The target is a DUF1659 domain-containing protein from Eubacterium, possibly just one domain of it: MAVEETKKDTKLKVTVNHGEKLGKIERSSKSYGDVDHEATKEQLRSAYKHITGMQEPIGEGCERVTTSDITEIV

The starting binder is a nanobody (VHH): EVQLVESGGGLVQPGGSLTLSCAASGFTFSSSNDAWYRQAPGKKRELVAYISSSGSTLYMKSVKGRFTISRDNAKNSVYLQMNSLRAEDTAVYYCAALDTLTGRGYWGQGTLVTVSS

The site is a helical stretch of the target from Glu42 to Met54, plus the loop before it. At the start, the binder's CDR1 meets target His50, CDR2 lies along Gln43, Ser46 and Ala47, and CDR3 reaches Gly53 and Met54. Numbering is sequential along each chain, with no antibody scheme. All structures and binding effects here are computed, not measured. Each design is compared with the reference, meaning the best binder so far.

The first design carries S31D and L98Y, and shows essentially no change in predicted affinity from the starting reference. Binder position 31 makes no lasting contact as either serine or aspartate. In CDR3, Leu98 rests against target His50, Gly53 and Met54, while the larger tyrosine keeps only His50 and Gly53. Neither replacement is kept.

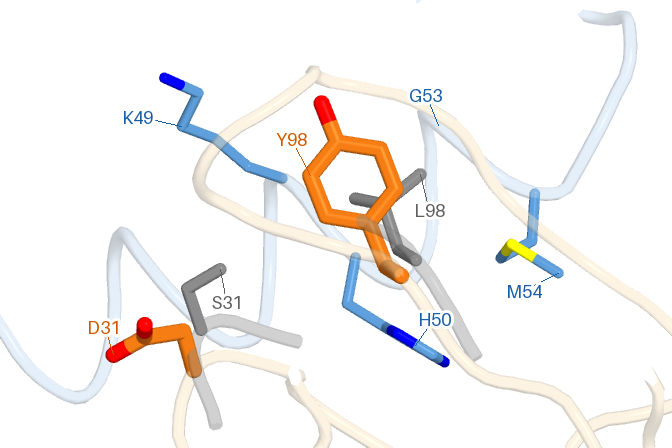
L98Y and S31D are shown with target Lys49, His50, Gly53 and Met54, with old side chains in gray, new ones in orange and target residues in blue. These views use one predicted model apiece and draw its polar contacts as dashes; a bond that most other predictions lack is treated as absent in the text.

Pairing Y59R with L98F is predicted to be affinity-reducing. In the reference, CDR2 Tyr59 grazes target Gly33 and Asp34, and Leu98 sits on the helix. The new design cannot be placed reliably on the target, so no contacts explain the loss, and neither replacement can be singled out.

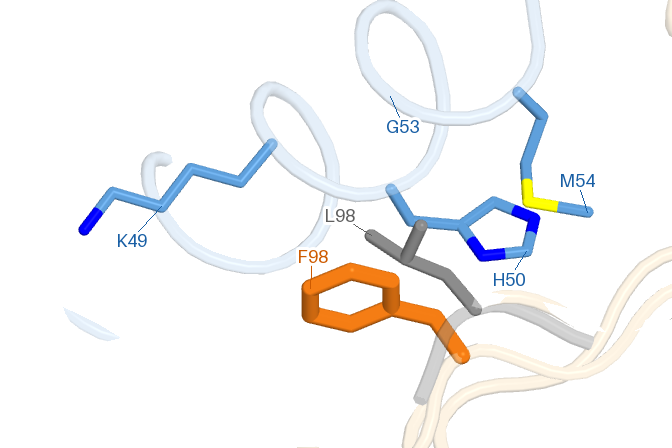
L98F is shown with target Lys49, His50, Gly53 and Met54.

The design with S31D and T100L shows about the same modelled binding. Neither CDR1 position 31 nor CDR3 position 100 engages the target steadily, before or after, which probably explains why the added charge and hydrophobic surface matter so little. The starting binder remains the reference.

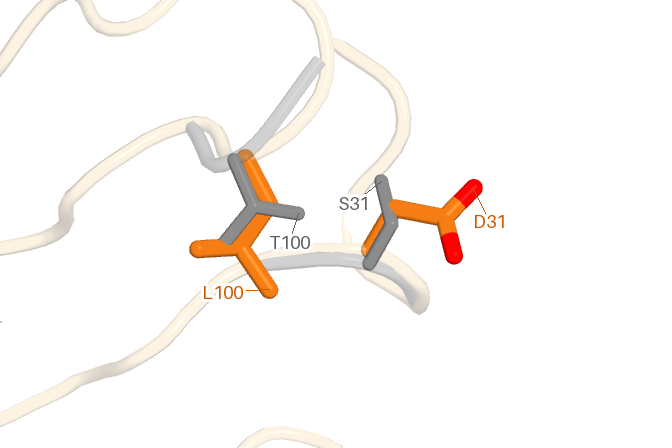
S31D and T100L are shown with the old binder laid onto the new pose and no target residue near enough to draw.

Compared with the reference, the binder carrying Y50H and S56T shows a large gain in predicted affinity. In CDR2, Tyr50 hydrogen-bonds to target Ser46 and lies against Ala47 and His50. The histidine keeps all this, packs against Ser46 and also bonds to its backbone. Binder Thr56, a methyl group larger than serine, extends its contact from target Gln43 to Ser46. Elsewhere, binder Leu58 picks up target Ala47, while Leu98 leaves target His50. A closer fit around Ser46 is the likely benefit, though this design cannot divide the credit. Both replacements go into the new reference.

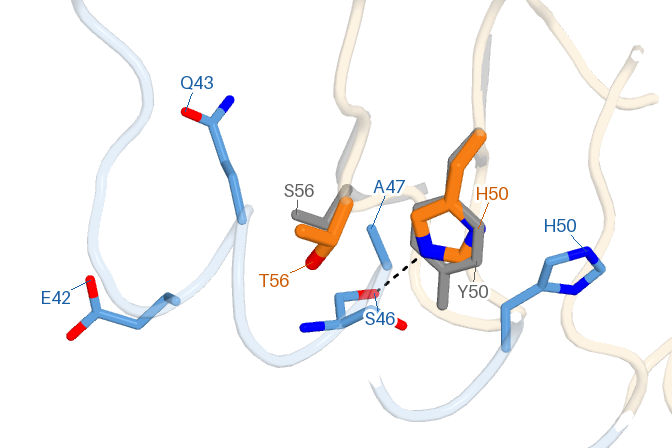
Y50H and S56T are shown with target Glu42, Gln43, Ser46, Ala47 and His50, with the old binder laid onto the new pose.

S52D is computed to be strongly affinity-reducing. Ser52 in CDR2 only brushes target Ser46, and with aspartate there is no dependable model of the complex. One possible reason is that a carboxylate is costly to strip of water so near the helix.

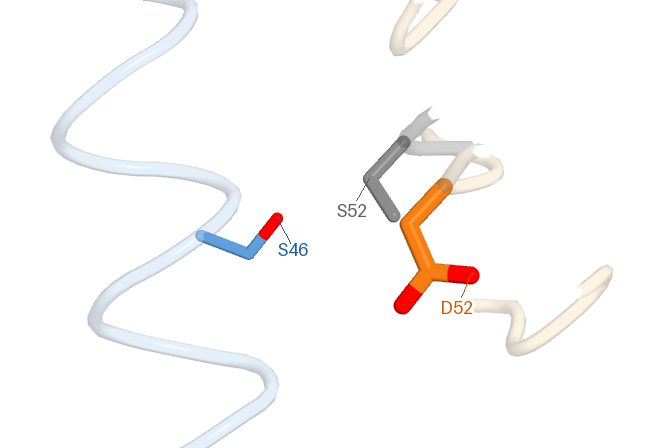
S52D is shown with target Ser46.

The T57L design shows improved predicted binding. This CDR2 residue hydrogen-bonds to target Gln43 through its backbone, which leucine does just as threonine does. The contacts therefore do not explain the gain. Leu57 is carried forward.

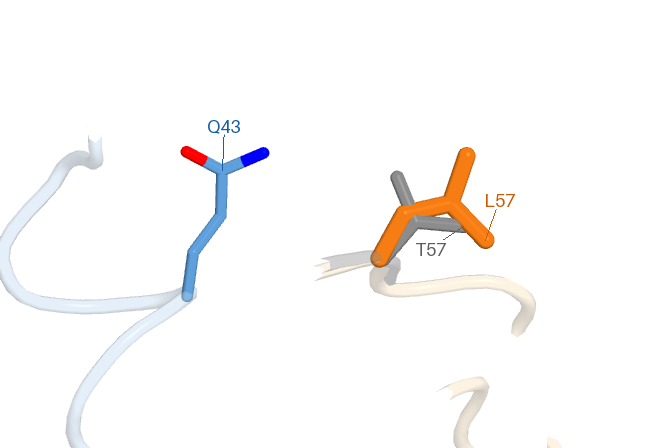
T57L is shown with target Gln43.

Tried on this updated reference, S52D shows a large loss of predicted affinity. This time Asp52 forms a hydrogen bond to target Ser46, where serine makes only a glancing contact. However, binder Leu58 loses target Ala47, and binder Lys61 loses its hydrogen bond to target His37. The new bond apparently cannot make up for the charge or the disturbance elsewhere.

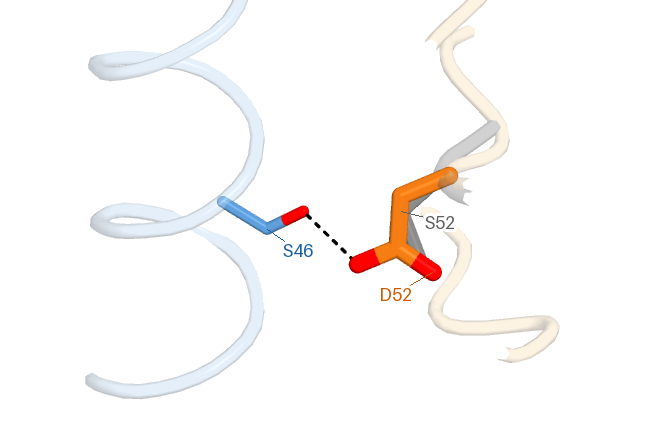
S52D is shown beside target Ser46.

D34Y, in the binder's CDR1, is classed by the prediction as strongly affinity-reducing. Both side chains merely skim target His50, but with tyrosine the backbone of neighbouring Asn33 loses its hydrogen bond to that residue. The bond from binder Lys61 to target His37 also goes. New contacts, from binder Leu58 to target Gln43 and binder Ser62 to target Asp34, do not compensate. The bulky ring may be shifting CDR1.

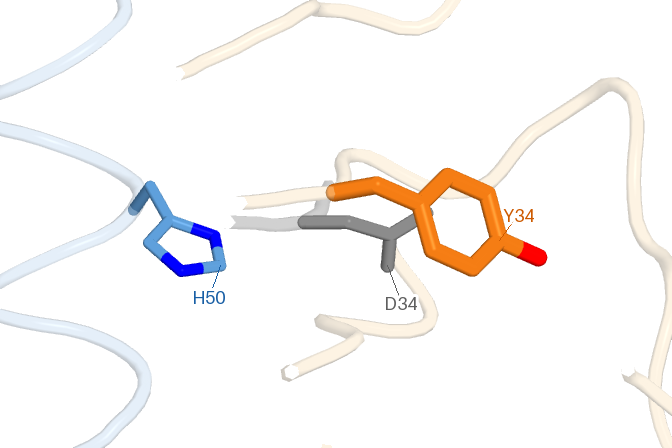
D34Y is shown with target His50.

The design with H50Y and T56S, which restores the starting residues at both positions, shows greatly reduced modelled binding. Binder Tyr50 makes the same kinds of contact as the histidine here, including the bond to the backbone of target Ser46, so that bond alone is unlikely to explain the earlier gain. The visible difference is at binder position 56, where serine loses target Ser46 and hardly reaches Gln43.

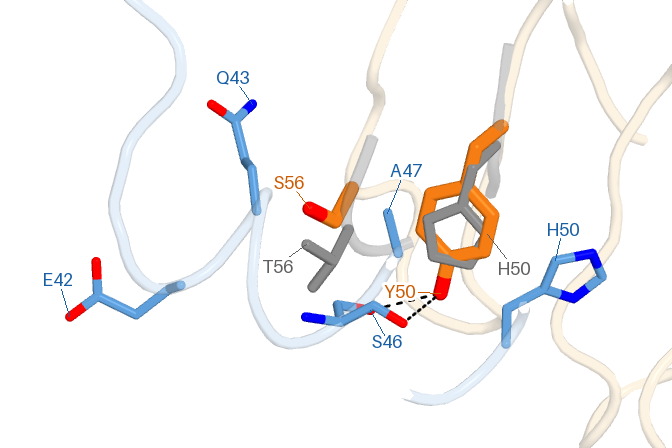
H50Y and T56S are shown with target Glu42, Gln43, Ser46, Ala47 and His50.

Against the reference, the binder carrying A96T and A97Y shows a large loss of expected affinity. These alanines at the start of CDR3 lie just within reach of target Met54, with Ala96 also near target His50. The larger side chains yield no trustworthy placement on the target. Crowding is plausible, but it could come from either replacement.

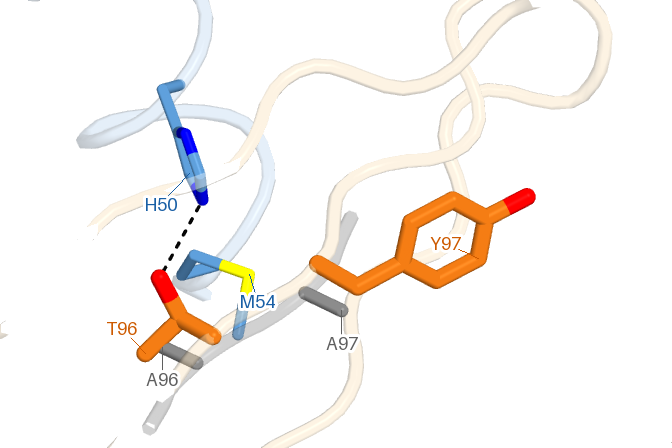
A96T and A97Y are shown with target His50 and Met54.

L98V is predicted to be affinity-enhancing. In the reference, binder Leu98 touches only target Gly53, whereas valine sits against His50, Gly53 and Met54. A short, branched side chain may let CDR3 settle closer to the flat surface that glycine leaves on the helix. Farther away, binder Leu58 gains target Gln43, and binder Met60 and Ser62 gain contacts with target Asp34, although Lys61 loses its bond to target His37. This design becomes the reference.

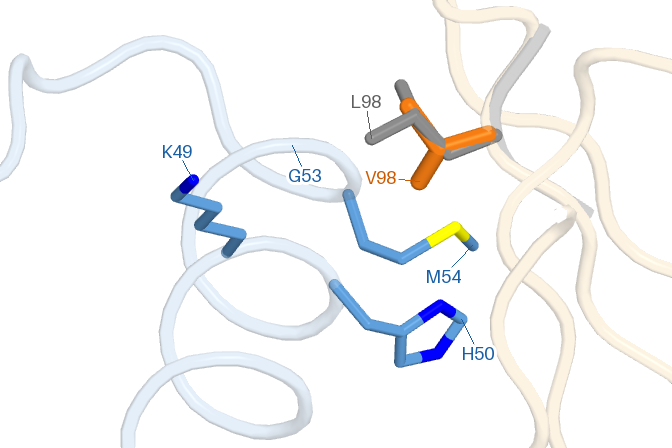
L98V is shown with target Lys49, His50, Gly53 and Met54.

The design with H50Y alone shows reduced predicted binding. Tyrosine retains the histidine's contacts with target Ser46, Ala47 and His50, and the losses fall on its neighbours: binder Thr56 comes off Ser46, and Leu58 comes off Gln43 and Ala47. This suggests that the larger ring holds the rest of CDR2 away from the helix, so the reference keeps histidine.

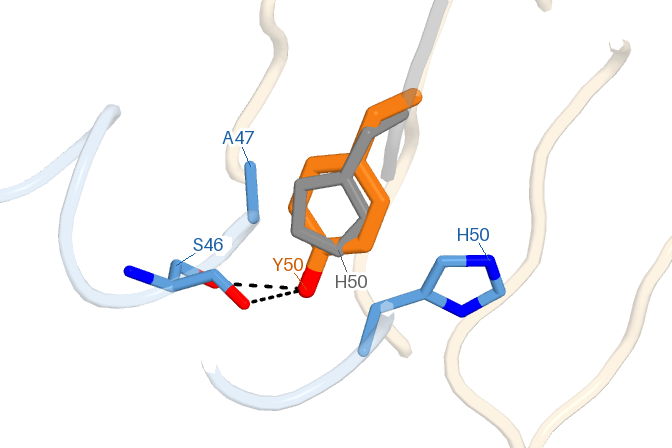
H50Y in the binder is shown with target Ser46, Ala47 and His50.

Relative to the reference, the binder carrying A96N shows a large drop in computed affinity. Binder Ala96 now lies against target Met54, and asparagine trades that nonpolar contact for a hydrogen bond to target His50. Binder Asn33 gains some contact with that histidine, but framework Tyr37 loses both its hydrogen bond and its packing there. The amide seems to displace an existing partner.

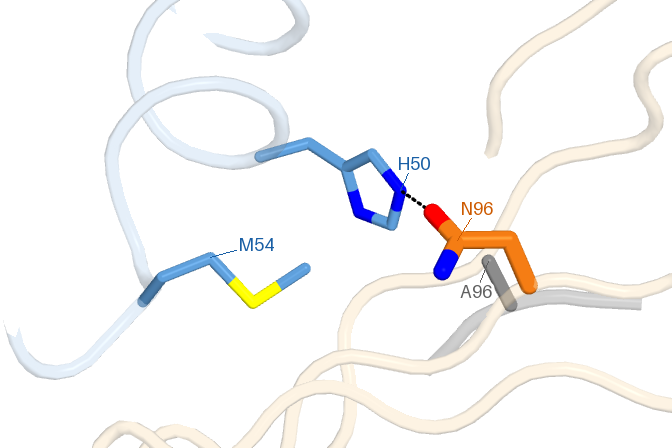
A96N is shown with target His50 and Met54.

H50T together with S52N comes out as affinity-neutral in the prediction. Binder Thr50 still touches target Ala47 and His50 but gives up the hydrogen bonding to Ser46, while binder Asn52 gains a bond to that serine. The changes may offset each other, with an uncharged amide taking over the histidine's polar role, although neither is tested alone. The reference stays as it is.

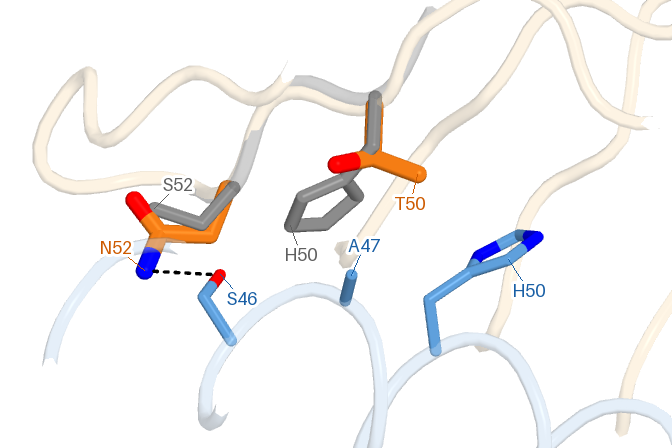
H50T and S52N are shown with target Ser46, Ala47 and His50.

The design with A96I and A97L shows much weaker modelled binding. Binder Ile96 adds target His50 to the alanine's contact with Met54, and Asn33 also gains contact with that histidine, but Leu97 loses the alanine's faint touch on both. Meanwhile, binder Leu58 leaves target Ala47, and binder Glu46 comes close to target Asp34, another negative charge. The extra bulk may tilt the binder into a less favorable position.

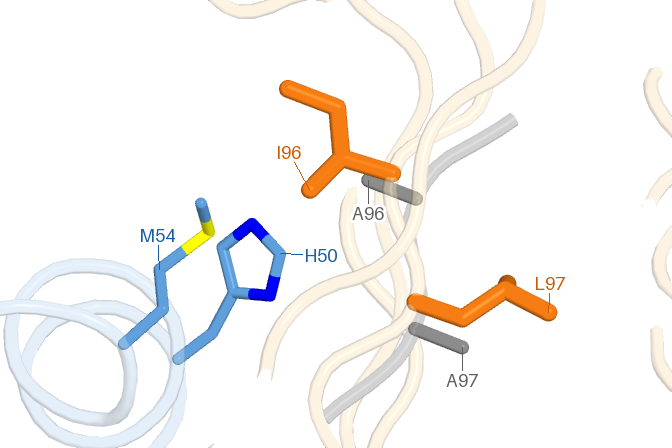
A96I and A97L are shown with target His50 and Met54.

Compared with the current reference, which has Val98, the binder carrying H50Y and T56S shows a large loss of predicted affinity. Tyrosine again preserves the contacts of binder position 50, while Ser56 loses target Ser46 and most of its hold on Gln43. Binder Leu58 also loses Gln43, and Ser62 stops bonding to target Asp34. Because H50Y alone costs less on the same reference, Thr56 appears to make a contribution of its own.

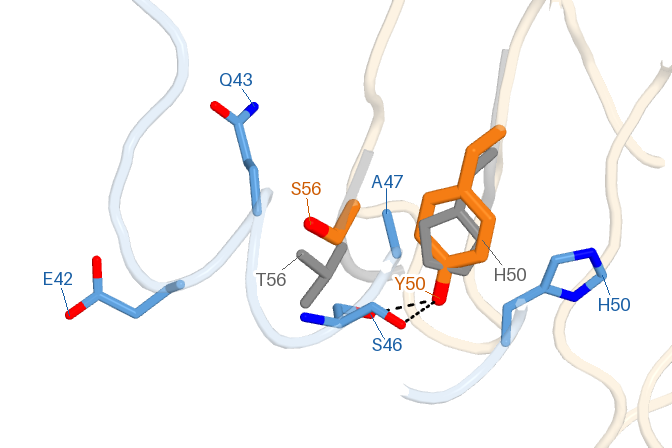
H50Y and T56S are shown alongside target Glu42, Gln43, Ser46, Ala47 and His50.

V98F is predicted to be strongly affinity-reducing. Phenylalanine keeps the valine's contacts with target Gly53 and Met54 but loses His50. Like leucine and tyrosine, it is probably too long to fit this patch as snugly as valine, and it is not kept.

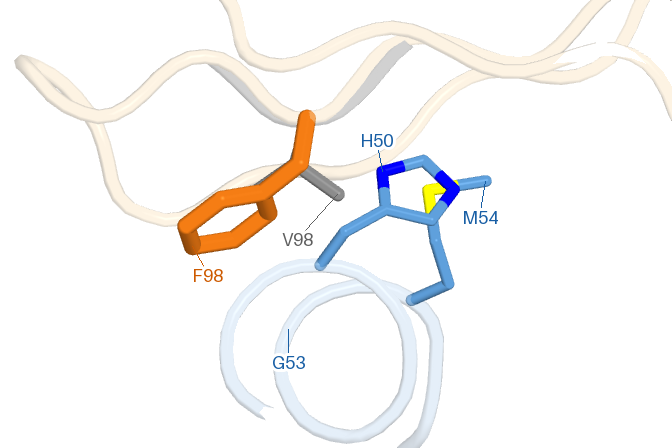
V98F is shown with target His50, Gly53 and Met54.

The best design overall carries Y50H, S56T, T57L and L98V, and is predicted to bind far better than the start, with moderate confidence in the modelled interface: EVQLVESGGGLVQPGGSLTLSCAASGFTFSSSNDAWYRQAPGKKRELVAHISSSGTLLYMKSVKGRFTISRDNAKNSVYLQMNSLRAEDTAVYYCAAVDTLTGRGYWGQGTLVTVSS

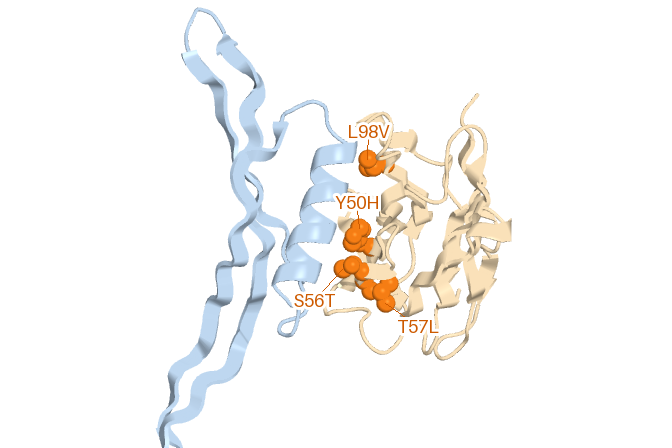
The whole final complex is shown with the target in pale blue, the binder in pale orange and the side chains that differ from the start as orange spheres.

For this target, the predictions favor a close fit along the helix, made with modestly sized side chains. Around target Gln43, Ser46 and Ala47, that means histidine at binder position 50, threonine at 56 and packing from Leu58. Thr50 with Asn52 does about as well, which suggests that Ser46 wants an uncharged hydrogen-bond partner from either position. Leucine is preferred to threonine at binder position 57, although its contact is through the backbone.

Around target His50, Gly53 and Met54, the predictions favor small nonpolar residues in the binder: alanine at 96 and 97, and valine at 98. Binder Asn33, Ala35 and Tyr37 hold target His50, and Trp107 lies on Met54. On the target's loop, framework Met60, Lys61 and Ser62 meet Asp34, while Lys64 forms a salt bridge with Asp36.

The binder changes to avoid, on these predictions, are aspartate at 52, tyrosine at 34 or 50, phenylalanine at 98 and added bulk at the start of CDR3. Judge a new hydrogen bond by what it disturbs, since Asp52 and Asn96 each form one while existing contacts are lost and predicted binding falls sharply.